Shaping a minibinder against a DUF4157 protein from Microvirgula

The surface this binder covers is largely hydrophobic, formed by helices and strands rich in leucine, alanine and isoleucine, with several arginines alongside. It belongs to a DUF4157 domain-containing protein from Microvirgula, and the sequence given may be a single domain of it.

Target sequence: MSRPIDCRIIENALLARLAARVLGGRAAAMVIGRRLLLWGVPAQAFLDDVRWRRHEACHVLQYHRYGLAGFLLRYAWQTLRHGYRHNALEVEARAASDQPGFDERVHFHP

The starting binder has 76 residues and three helices: EEEEELTEEEKEKIVKKMEKPLKFMIKIAEKVAKEAKKKGDKKKYEMTITWIGMVLYALEQFKEAVKNNDHFFYLN

Modelled complex:
Amino acid sequence: MSRPIDCRIIENALLARLAARVLGGRAAAMVIGRRLLLWGVPAQAFLDDVRWRRHEACHVLQYHRYGLAGFLLRYAWQTLRHGYRHNALEVEARAASDQPGFDERVHFHP
Amino acid sequence: EEEEELTEEEKEKIVKKMEKPLKFMIKIAEKVAKEAKKKGDKKKYEMTITWIGMVLYALEQFKEAVKNNDHFFYLN
């Protein structure tokens, strides 16, 4: 049985606060490599939300697939060309939110 | 004393290979942010600054991974 990828939760991350402001919300999570930067909710609230865990797990796998630079460049290009909503990386993550068991691919922990 | 896995010289080369293109991208993004600020495009300015922050954070995490011989998870 393959082990899930570990991803450490960083609570009260100021960079995630900036992302929350940009997206018009009070809470945000952003994956950078194998770190989940979290703002506006405690780690347990994220952990209890299986659809949210699946979404962010997809981003962890995308970083693994494309590498740090590859993901960041692809994310910027997709956002410029298609906007945030239709960014292919975000479309994939939203689809992953509905896939039972996808949350098991990544182990999020504080 | 050198390790069998990676020498300090090899670690420096790996970091430079990642750092150079990322810093170039940041330099371009800084110009984009500056123009957005001049035009009063607050949304574009904040999005660009956020992306720059993401790149800087990723670079620091990459450097730490190389230092600890964990670079294979970040190289594709």
């Amino acid at each position: 049985m393959s082990r899930p990828i570990d991803c450490r939760i960083i609570e009260n991350a100021l960079l995630a606060r900036l992302a929350a402001r940009v997206l018009g919300g009070r809470a945000a999570a952003m994956v950078i490599g194998r770190r989940l930067l979290l703002w506006g909710v405690p780690a347990q609230a994220f952990l209890d939300d299986v659809r949210w865990r699946r979404h962010e797990a997809c981003h962890v796998l995308q970083y693994h697939r494309y590498g740090l630079a590859g993901f960041l460049l692809r994310y910027a290009w997709q956002t410029l060309r298609h906007g945030y909503r239709h960014n292919a990386l975000e479309v994939e993550a939203r689809a992953a939110s509905d896939q039972p068991g996808f949350d098991e691919r990544v182990h999020f922990h504080p | 004393e050198e390790e069998e896995e990676l020498t300090e010289e090899e670690k420096e080369k790996i970091v430079k290979k990642m750092e150079k293109p990322l810093k170039f991208m940041i330099k371009i993004a800084e110009k984009v942010a500056k123009e957005a600020k001049k035009k009063g495009d607050k949304k574009k300015y904040e999005m660009t600054i956020t992306w720059i922050g993401m790149v800087l954070y990723a670079l620091e995490q990459f450097k730490e991974a190389v230092k600890n011989n964990d670079h294979f998870f970040y190289l594709n």

Every structure and binding outcome here comes from computational prediction, not measurement. Each step makes one or two substitutions in the working design, meaning the best binder so far, and is compared with it. Only improvements are carried forward.

Is binding lost with Ala58Met, where the alanine in the binder's second helix rests on target Leu68? Yes, predicted binding declines. The variant cannot be placed reliably on the target, perhaps because methionine needs more room than this spot offers.

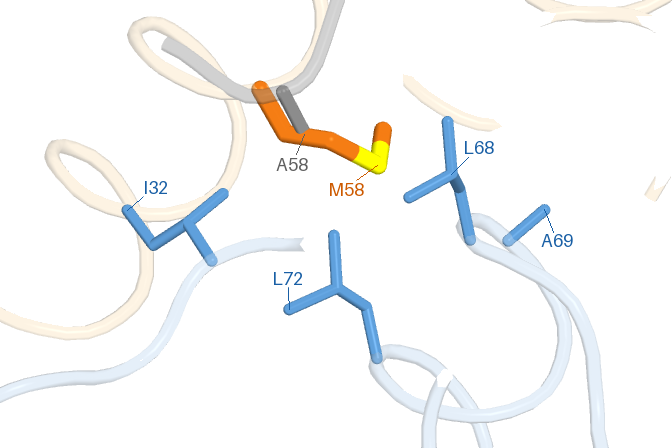
Ala58Met, with the old side chain in gray, the new one in orange, and target Ile32, Leu68, Ala69 and Leu72 in blue. Only one of the repeated predictions is pictured each time, with dashes for its possible hydrogen bonds; the discussion ignores those that don't recur across predictions.

Binder Met54, a turn away, lies against target Met30, Ile32 and Leu72. How does Met54Lys compare with the working design? It matches it closely in predicted affinity and is not kept. Lysine retains Met30 and Ile32 but loses Leu72, while binder Gln61 gains a hydrogen bond to the backbone of target Arg34. Lysine's hydrocarbon stem may partly stand in for methionine.

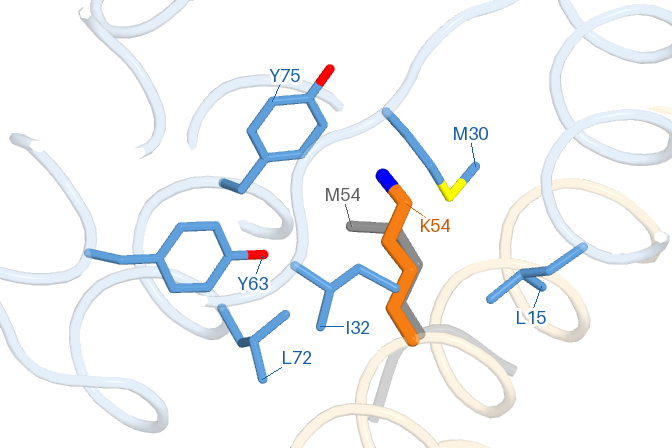
Met54Lys among target Met30, Ile32 and Leu72.

Binder Phe62 touches target Leu68, and the binder's terminal Asn76 hydrogen-bonds to the backbone of target Arg65. Is Phe62Trp with Asn76Phe deleterious? No, the pair is predicted to be neutral. Both new rings meet Leu68, and Phe76 also reaches target Ala69. Binder Phe72 and Leu75 gain contacts while Ala58 loses its own, so the packing seems rearranged without net benefit.

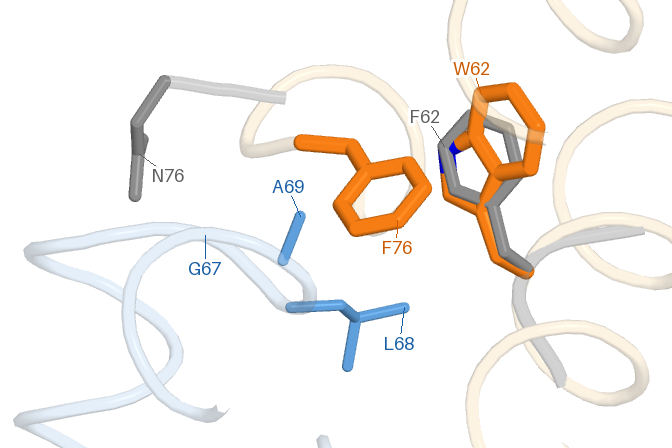
Phe62Trp and Asn76Phe near target Gly67, Leu68 and Ala69, with the old binder overlaid on the new pose.

Consider Ala58Val, again replacing the alanine against target Leu68. Does it raise, lower or preserve binding? It lowers predicted binding, and no dependable bound arrangement emerges. Even a compact branched side chain appears to crowd this position.

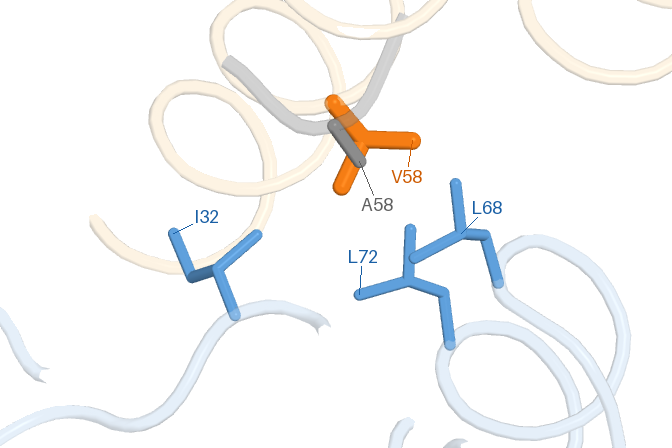
Ala58Val beside target Ile32, Leu68 and Leu72.

Binder Met54 contacts target Met30, Ile32 and Leu72, while its neighbor Val55 only grazes Leu72. Is binding lost with Met54Tyr and Val55Ser together? Yes, modelled binding declines, and the binder's placement becomes uncertain. A rigid ring may fit poorly, or serine may weaken the helix, but the two effects cannot be separated.

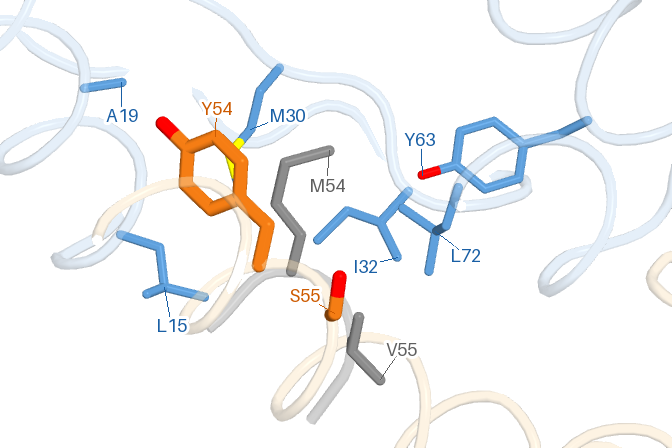
Met54Tyr and Val55Ser near target Met30, Ile32 and Leu72.

Tyr57, in the binder's second helix, lies on target Ile32, Arg35 and Leu37. How does Tyr57Phe compare? Its predicted affinity is about the same, so tyrosine stays. Phenylalanine keeps the same partners, suggesting that the ring matters more than the hydroxyl.

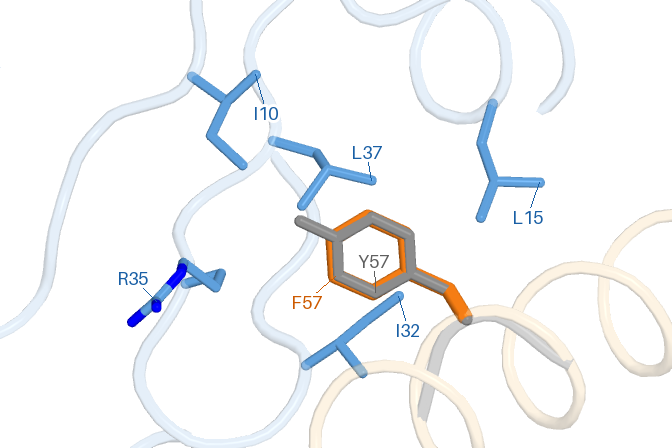
Tyr57Phe against target Ile32, Arg35 and Leu37.

Is Ala58Gly, which removes the methyl group touching target Leu68, deleterious? No, it is predicted to be highly advantageous, and it enters the working design. Glycine only brushes target Ile32 and Leu68, but binder Met18 and Leu22 now reach Leu68, and binder Trp51 reaches target Leu73. Although glycine usually destabilizes helices, here it probably lets the surfaces settle closer, which also fits the results for methionine and valine.

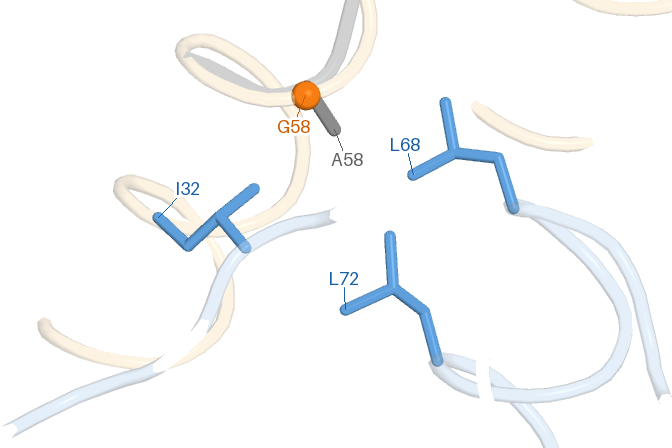
Ala58Gly facing target Ile32, Leu68 and Leu72.

Phe72, in the binder's third helix, sits in a pocket of target Ile5, Gly33, Arg34, Val60, Tyr63 and His64, with its backbone hydrogen-bonded to His64. Does Phe72Glu raise, lower or preserve binding? It lowers it in the prediction. Glutamate finds no lasting partner, and binder Leu22, Phe62 and Phe73 all leave target Leu68. The lost packing apparently goes uncompensated.

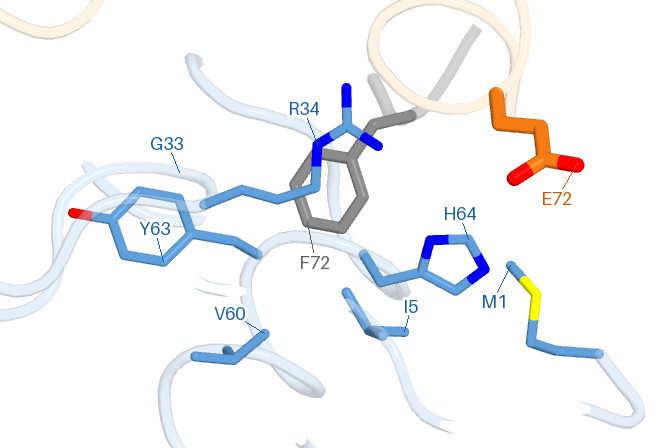
Phe72Glu with target Ile5, Arg34, Val60, Tyr63 and His64.

In the binder's first helix, Leu22 touches target Leu68 and Ala69, and Met25 touches target Leu73. Is binding lost with Leu22Ala plus Met25Ile? Yes, computed binding declines. Neither new residue holds a contact, and binder Met18 and Phe62 lose Leu68. Contacts gained elsewhere seem not to repay these losses, though neither substitution can be blamed alone.

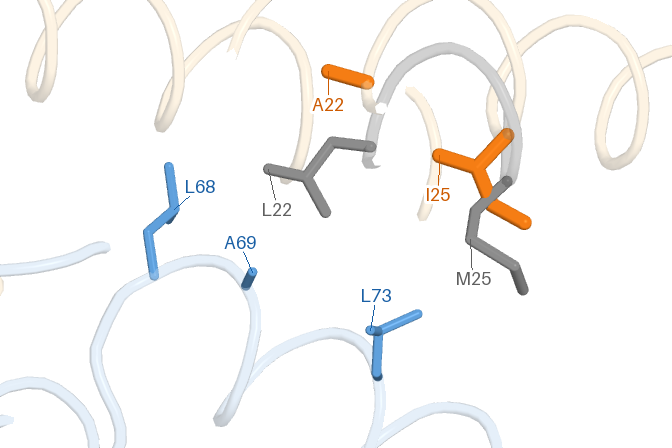
Leu22Ala and Met25Ile near target Leu68, Ala69 and Leu73.

How does Phe72Val, replacing the ring in the pocket by target Val60 and Tyr63, compare with the working design? Its predicted affinity falls short. Valine only skims target Arg34 and His64, and the binder loses some packing on target Leu68 and Leu73. Valine is hydrophobic but probably too short to take the ring's place.

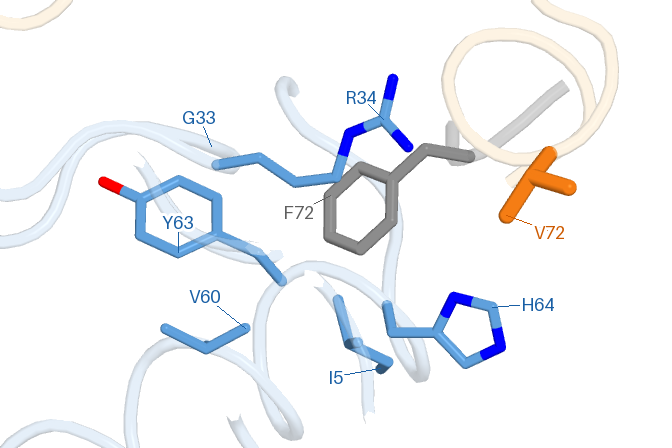
Phe72Val with target Arg34, Val60, Tyr63 and His64.

Is Phe72Lys, which exchanges that same pocket-filling ring for a long, positively charged side chain, deleterious? No, it is predicted to be advantageous and is carried forward. Lysine itself makes no lasting contact. Instead, binder Phe73 leaves target Leu68 for Ile5, binder Leu22 moves from target Leu68 to Leu72, and the backbone of binder Asp70 hydrogen-bonds to target Arg34. The third helix seems to shift so that the neighboring ring takes over the pocket. The contacts do not explain why glutamate and valine bring no such benefit.

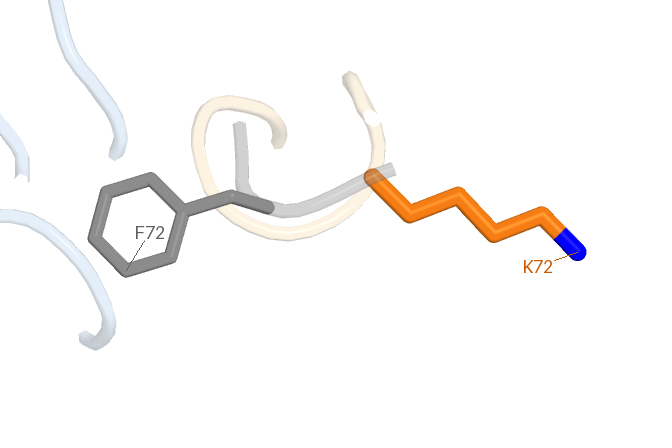
Phe72Lys, with the old binder overlaid on the new pose and no target residue near enough to draw.

Binder Leu22 now contacts target Ala69, Leu72 and Leu73, while binder Tyr57 still covers target Ile32, Arg35 and Leu37. Does Leu22Phe with Tyr57Phe raise, lower or preserve binding? It lowers predicted binding. Phe57 adds target Ile10, Phe22 trades Leu73 for Leu68, and binder Met18 loses target Leu68 and Ala69. Since Tyr57Phe alone is neutral in an earlier design, bulk at position 22 is the likelier cause.

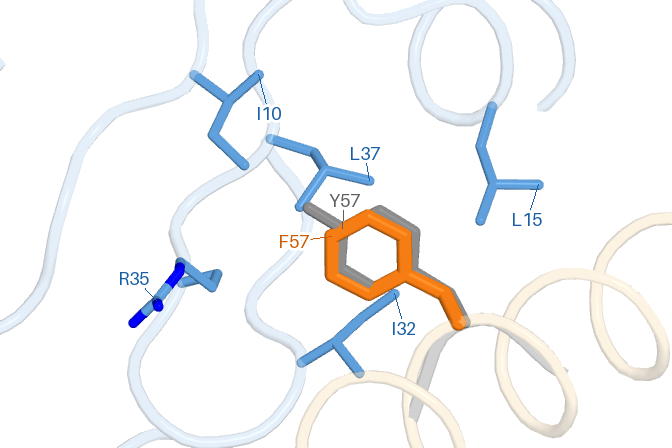
Tyr57Phe beside target Ile10, Ile32, Arg35 and Leu37.

Is binding lost with Gly53Ile, at a second-helix glycine that just brushes target Leu15? Yes, predicted binding declines sharply. No trustworthy complex emerges, plausibly because the branched side chain holds the helix off the target.

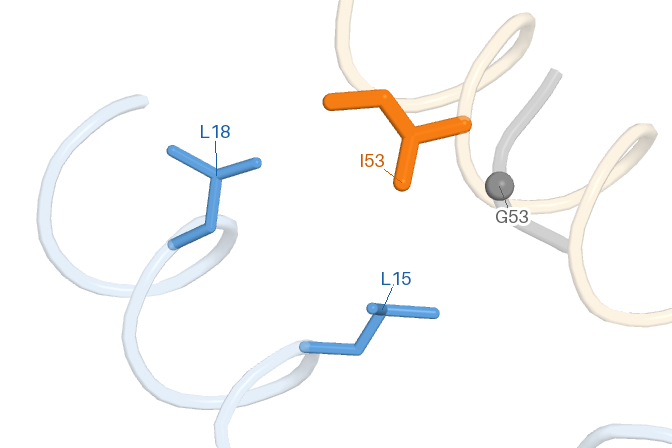
Gly53Ile next to target Leu15 and Leu18.

Binder Glu1 has no regular partner on the target, and binder Met25 leans on target Leu73. How does Glu1Met with Met25Ala compare? It outperforms the working design in predicted affinity, and both substitutions are kept. Met1 stays unengaged, and Ala25 hardly reaches Leu73. Binder Thr50 gains target Ala19, and the backbone of binder Phe73 hydrogen-bonds to target His64. A smaller residue at 25 may ease the fit, but neither substitution is tested alone.

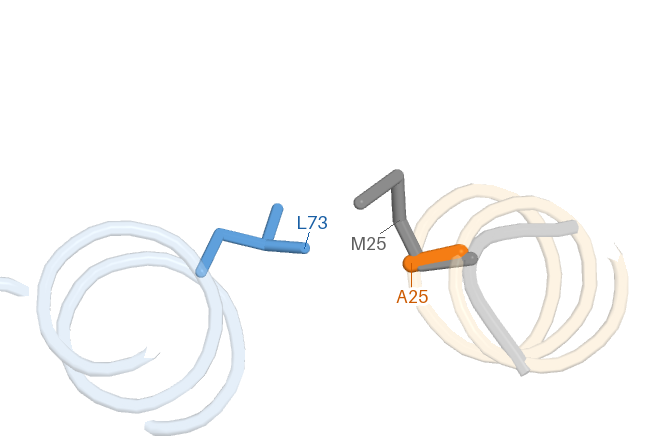
Met25Ala opposite target Leu73.

Binder Phe73 now occupies the pocket of target Ile5, Gly33, Arg34, Val60, Tyr63 and His64. Is Phe73Pro deleterious? No, it is computed to be neutral, and phenylalanine stays. Proline touches only Arg34, binder Asp70 loses its bonds to that arginine, and binder Tyr57 gains a hydrogen bond to target Arg35. The contacts do not explain why so much loss costs so little.

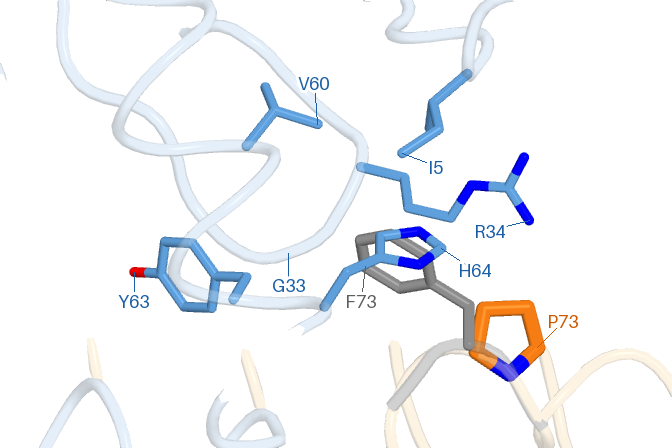
Phe73Pro with target Ile5, Arg34, Val60, Tyr63 and His64.

Consider Leu22Trp, at the leucine touching target Ala69, Leu72 and Leu73. Does it raise, lower or preserve binding? It greatly lowers predicted binding. Tryptophan keeps those partners, but binder Met18 loses target Leu68 and Ala69, and binder Met47 loses target Val22. The large ring probably acts as a wedge, as phenylalanine may do here too.

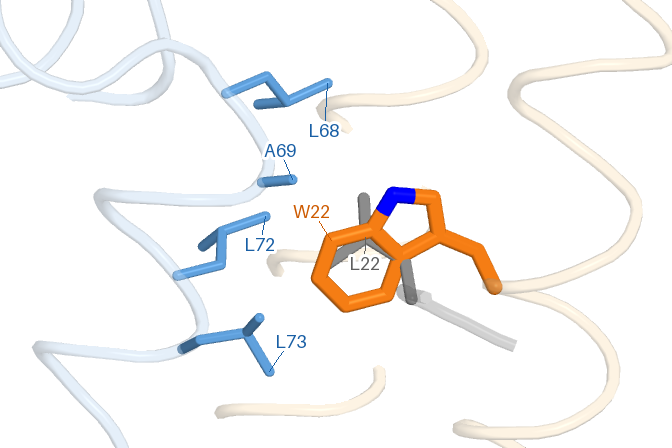
Leu22Trp against target Leu68, Ala69, Leu72 and Leu73.

Gln61, in the binder's second helix, hydrogen-bonds to the backbone of target Ile32 and Arg34 and rests on Arg35. Is binding lost with Gln61Val? No, predicted binding is preserved, and the working design stands. Valine keeps Arg35, while binder Tyr57 adds a hydrogen bond to it and a contact with target Leu15. These may offset the loss of glutamine's bonds and of binder Tyr74's hold on Arg34.

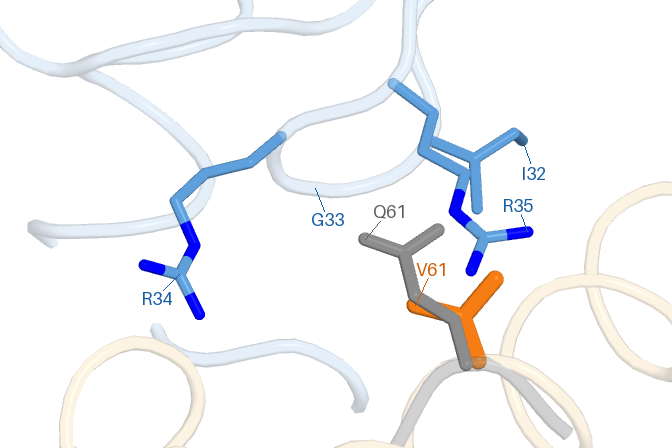
Gln61Val beside target Ile32, Gly33, Arg34 and Arg35.

Binder Thr50, on the same helix, meets target Leu18 and Ala19. How does Thr50Asp compare? It closely matches the working design in modelled affinity and is not adopted. Aspartate keeps both contacts, and binder Glu46 also reaches Leu18. Its similar size may explain why the charge is tolerated.

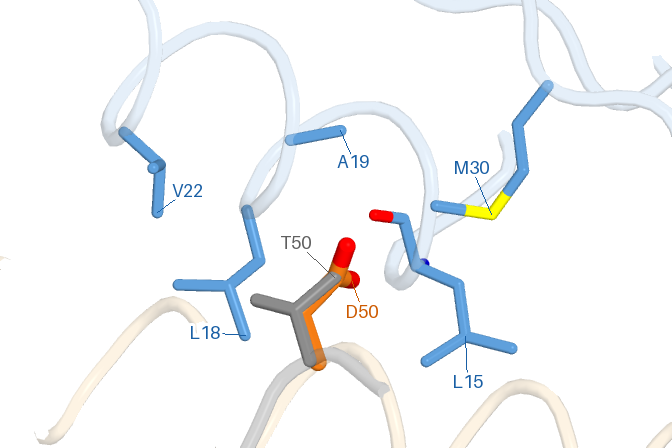
Thr50Asp near target Leu18, Ala19 and Val22.

Tyr74, in the binder's third helix, lies against target Arg34 and Leu68, hydrogen-bonding to the arginine and, backbone to backbone, to the leucine. Is Tyr74Gln deleterious? Yes, it is predicted to be severely so. Glutamine touches target Tyr63 and Leu68 but makes neither bond. Binder Gln61 and Asp70 also lose hydrogen bonds to Arg34, and binder Phe62 leaves Leu68, suggesting that tyrosine organizes this whole region.

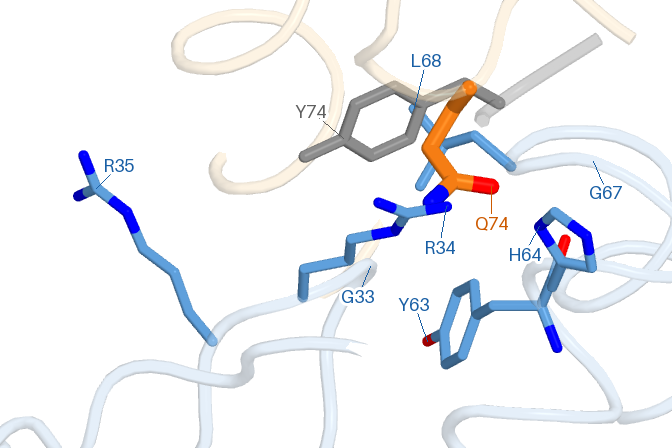
Tyr74Gln among target Arg34, Tyr63 and Leu68.

The best design overall carries Glu1Met, Met25Ala, Ala58Gly and Phe72Lys. It is predicted to bind far better than the start, with a confidently modelled interface.

Final sequence: MEEEELTEEEKEKIVKKMEKPLKFAIKIAEKVAKEAKKKGDKKKYEMTITWIGMVLYGLEQFKEAVKNNDHKFYLN

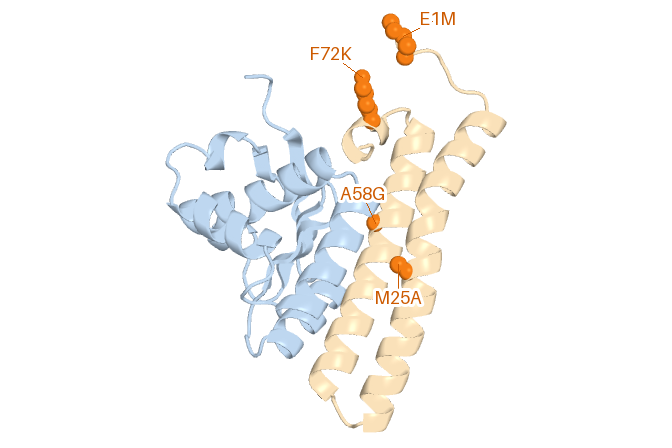
The whole final complex, with the target pale blue, the binder pale orange, and side chains that differ from the start as orange spheres.

The predictions favor a binder whose second helix lies very close to the target, with glycine at 53 and 58. Around these, binder Met47, Trp51, Met54, Tyr57 and Phe62 cover hydrophobic surface, while Glu46 and Glu64 form salt bridges with target Arg21 and Arg35. Of these, positions 46, 47, 51 and 64 are never varied. Lysine at 54, phenylalanine at 57, aspartate at 50 and valine at 61 are each tolerated.

On the binder's first helix, the predictions favor a medium-sized leucine at 22 alongside Met18, and alanine suffices at 25. On the third, they favor tyrosine at 74, bridging target Arg34 and Leu68, and lysine at 72 with Phe73 in the nearby pocket, although proline at 73 does about as well. They argue against glutamate or valine at 72, and most strongly against a large ring at 22, glutamine at 74, and added bulk at the two glycines.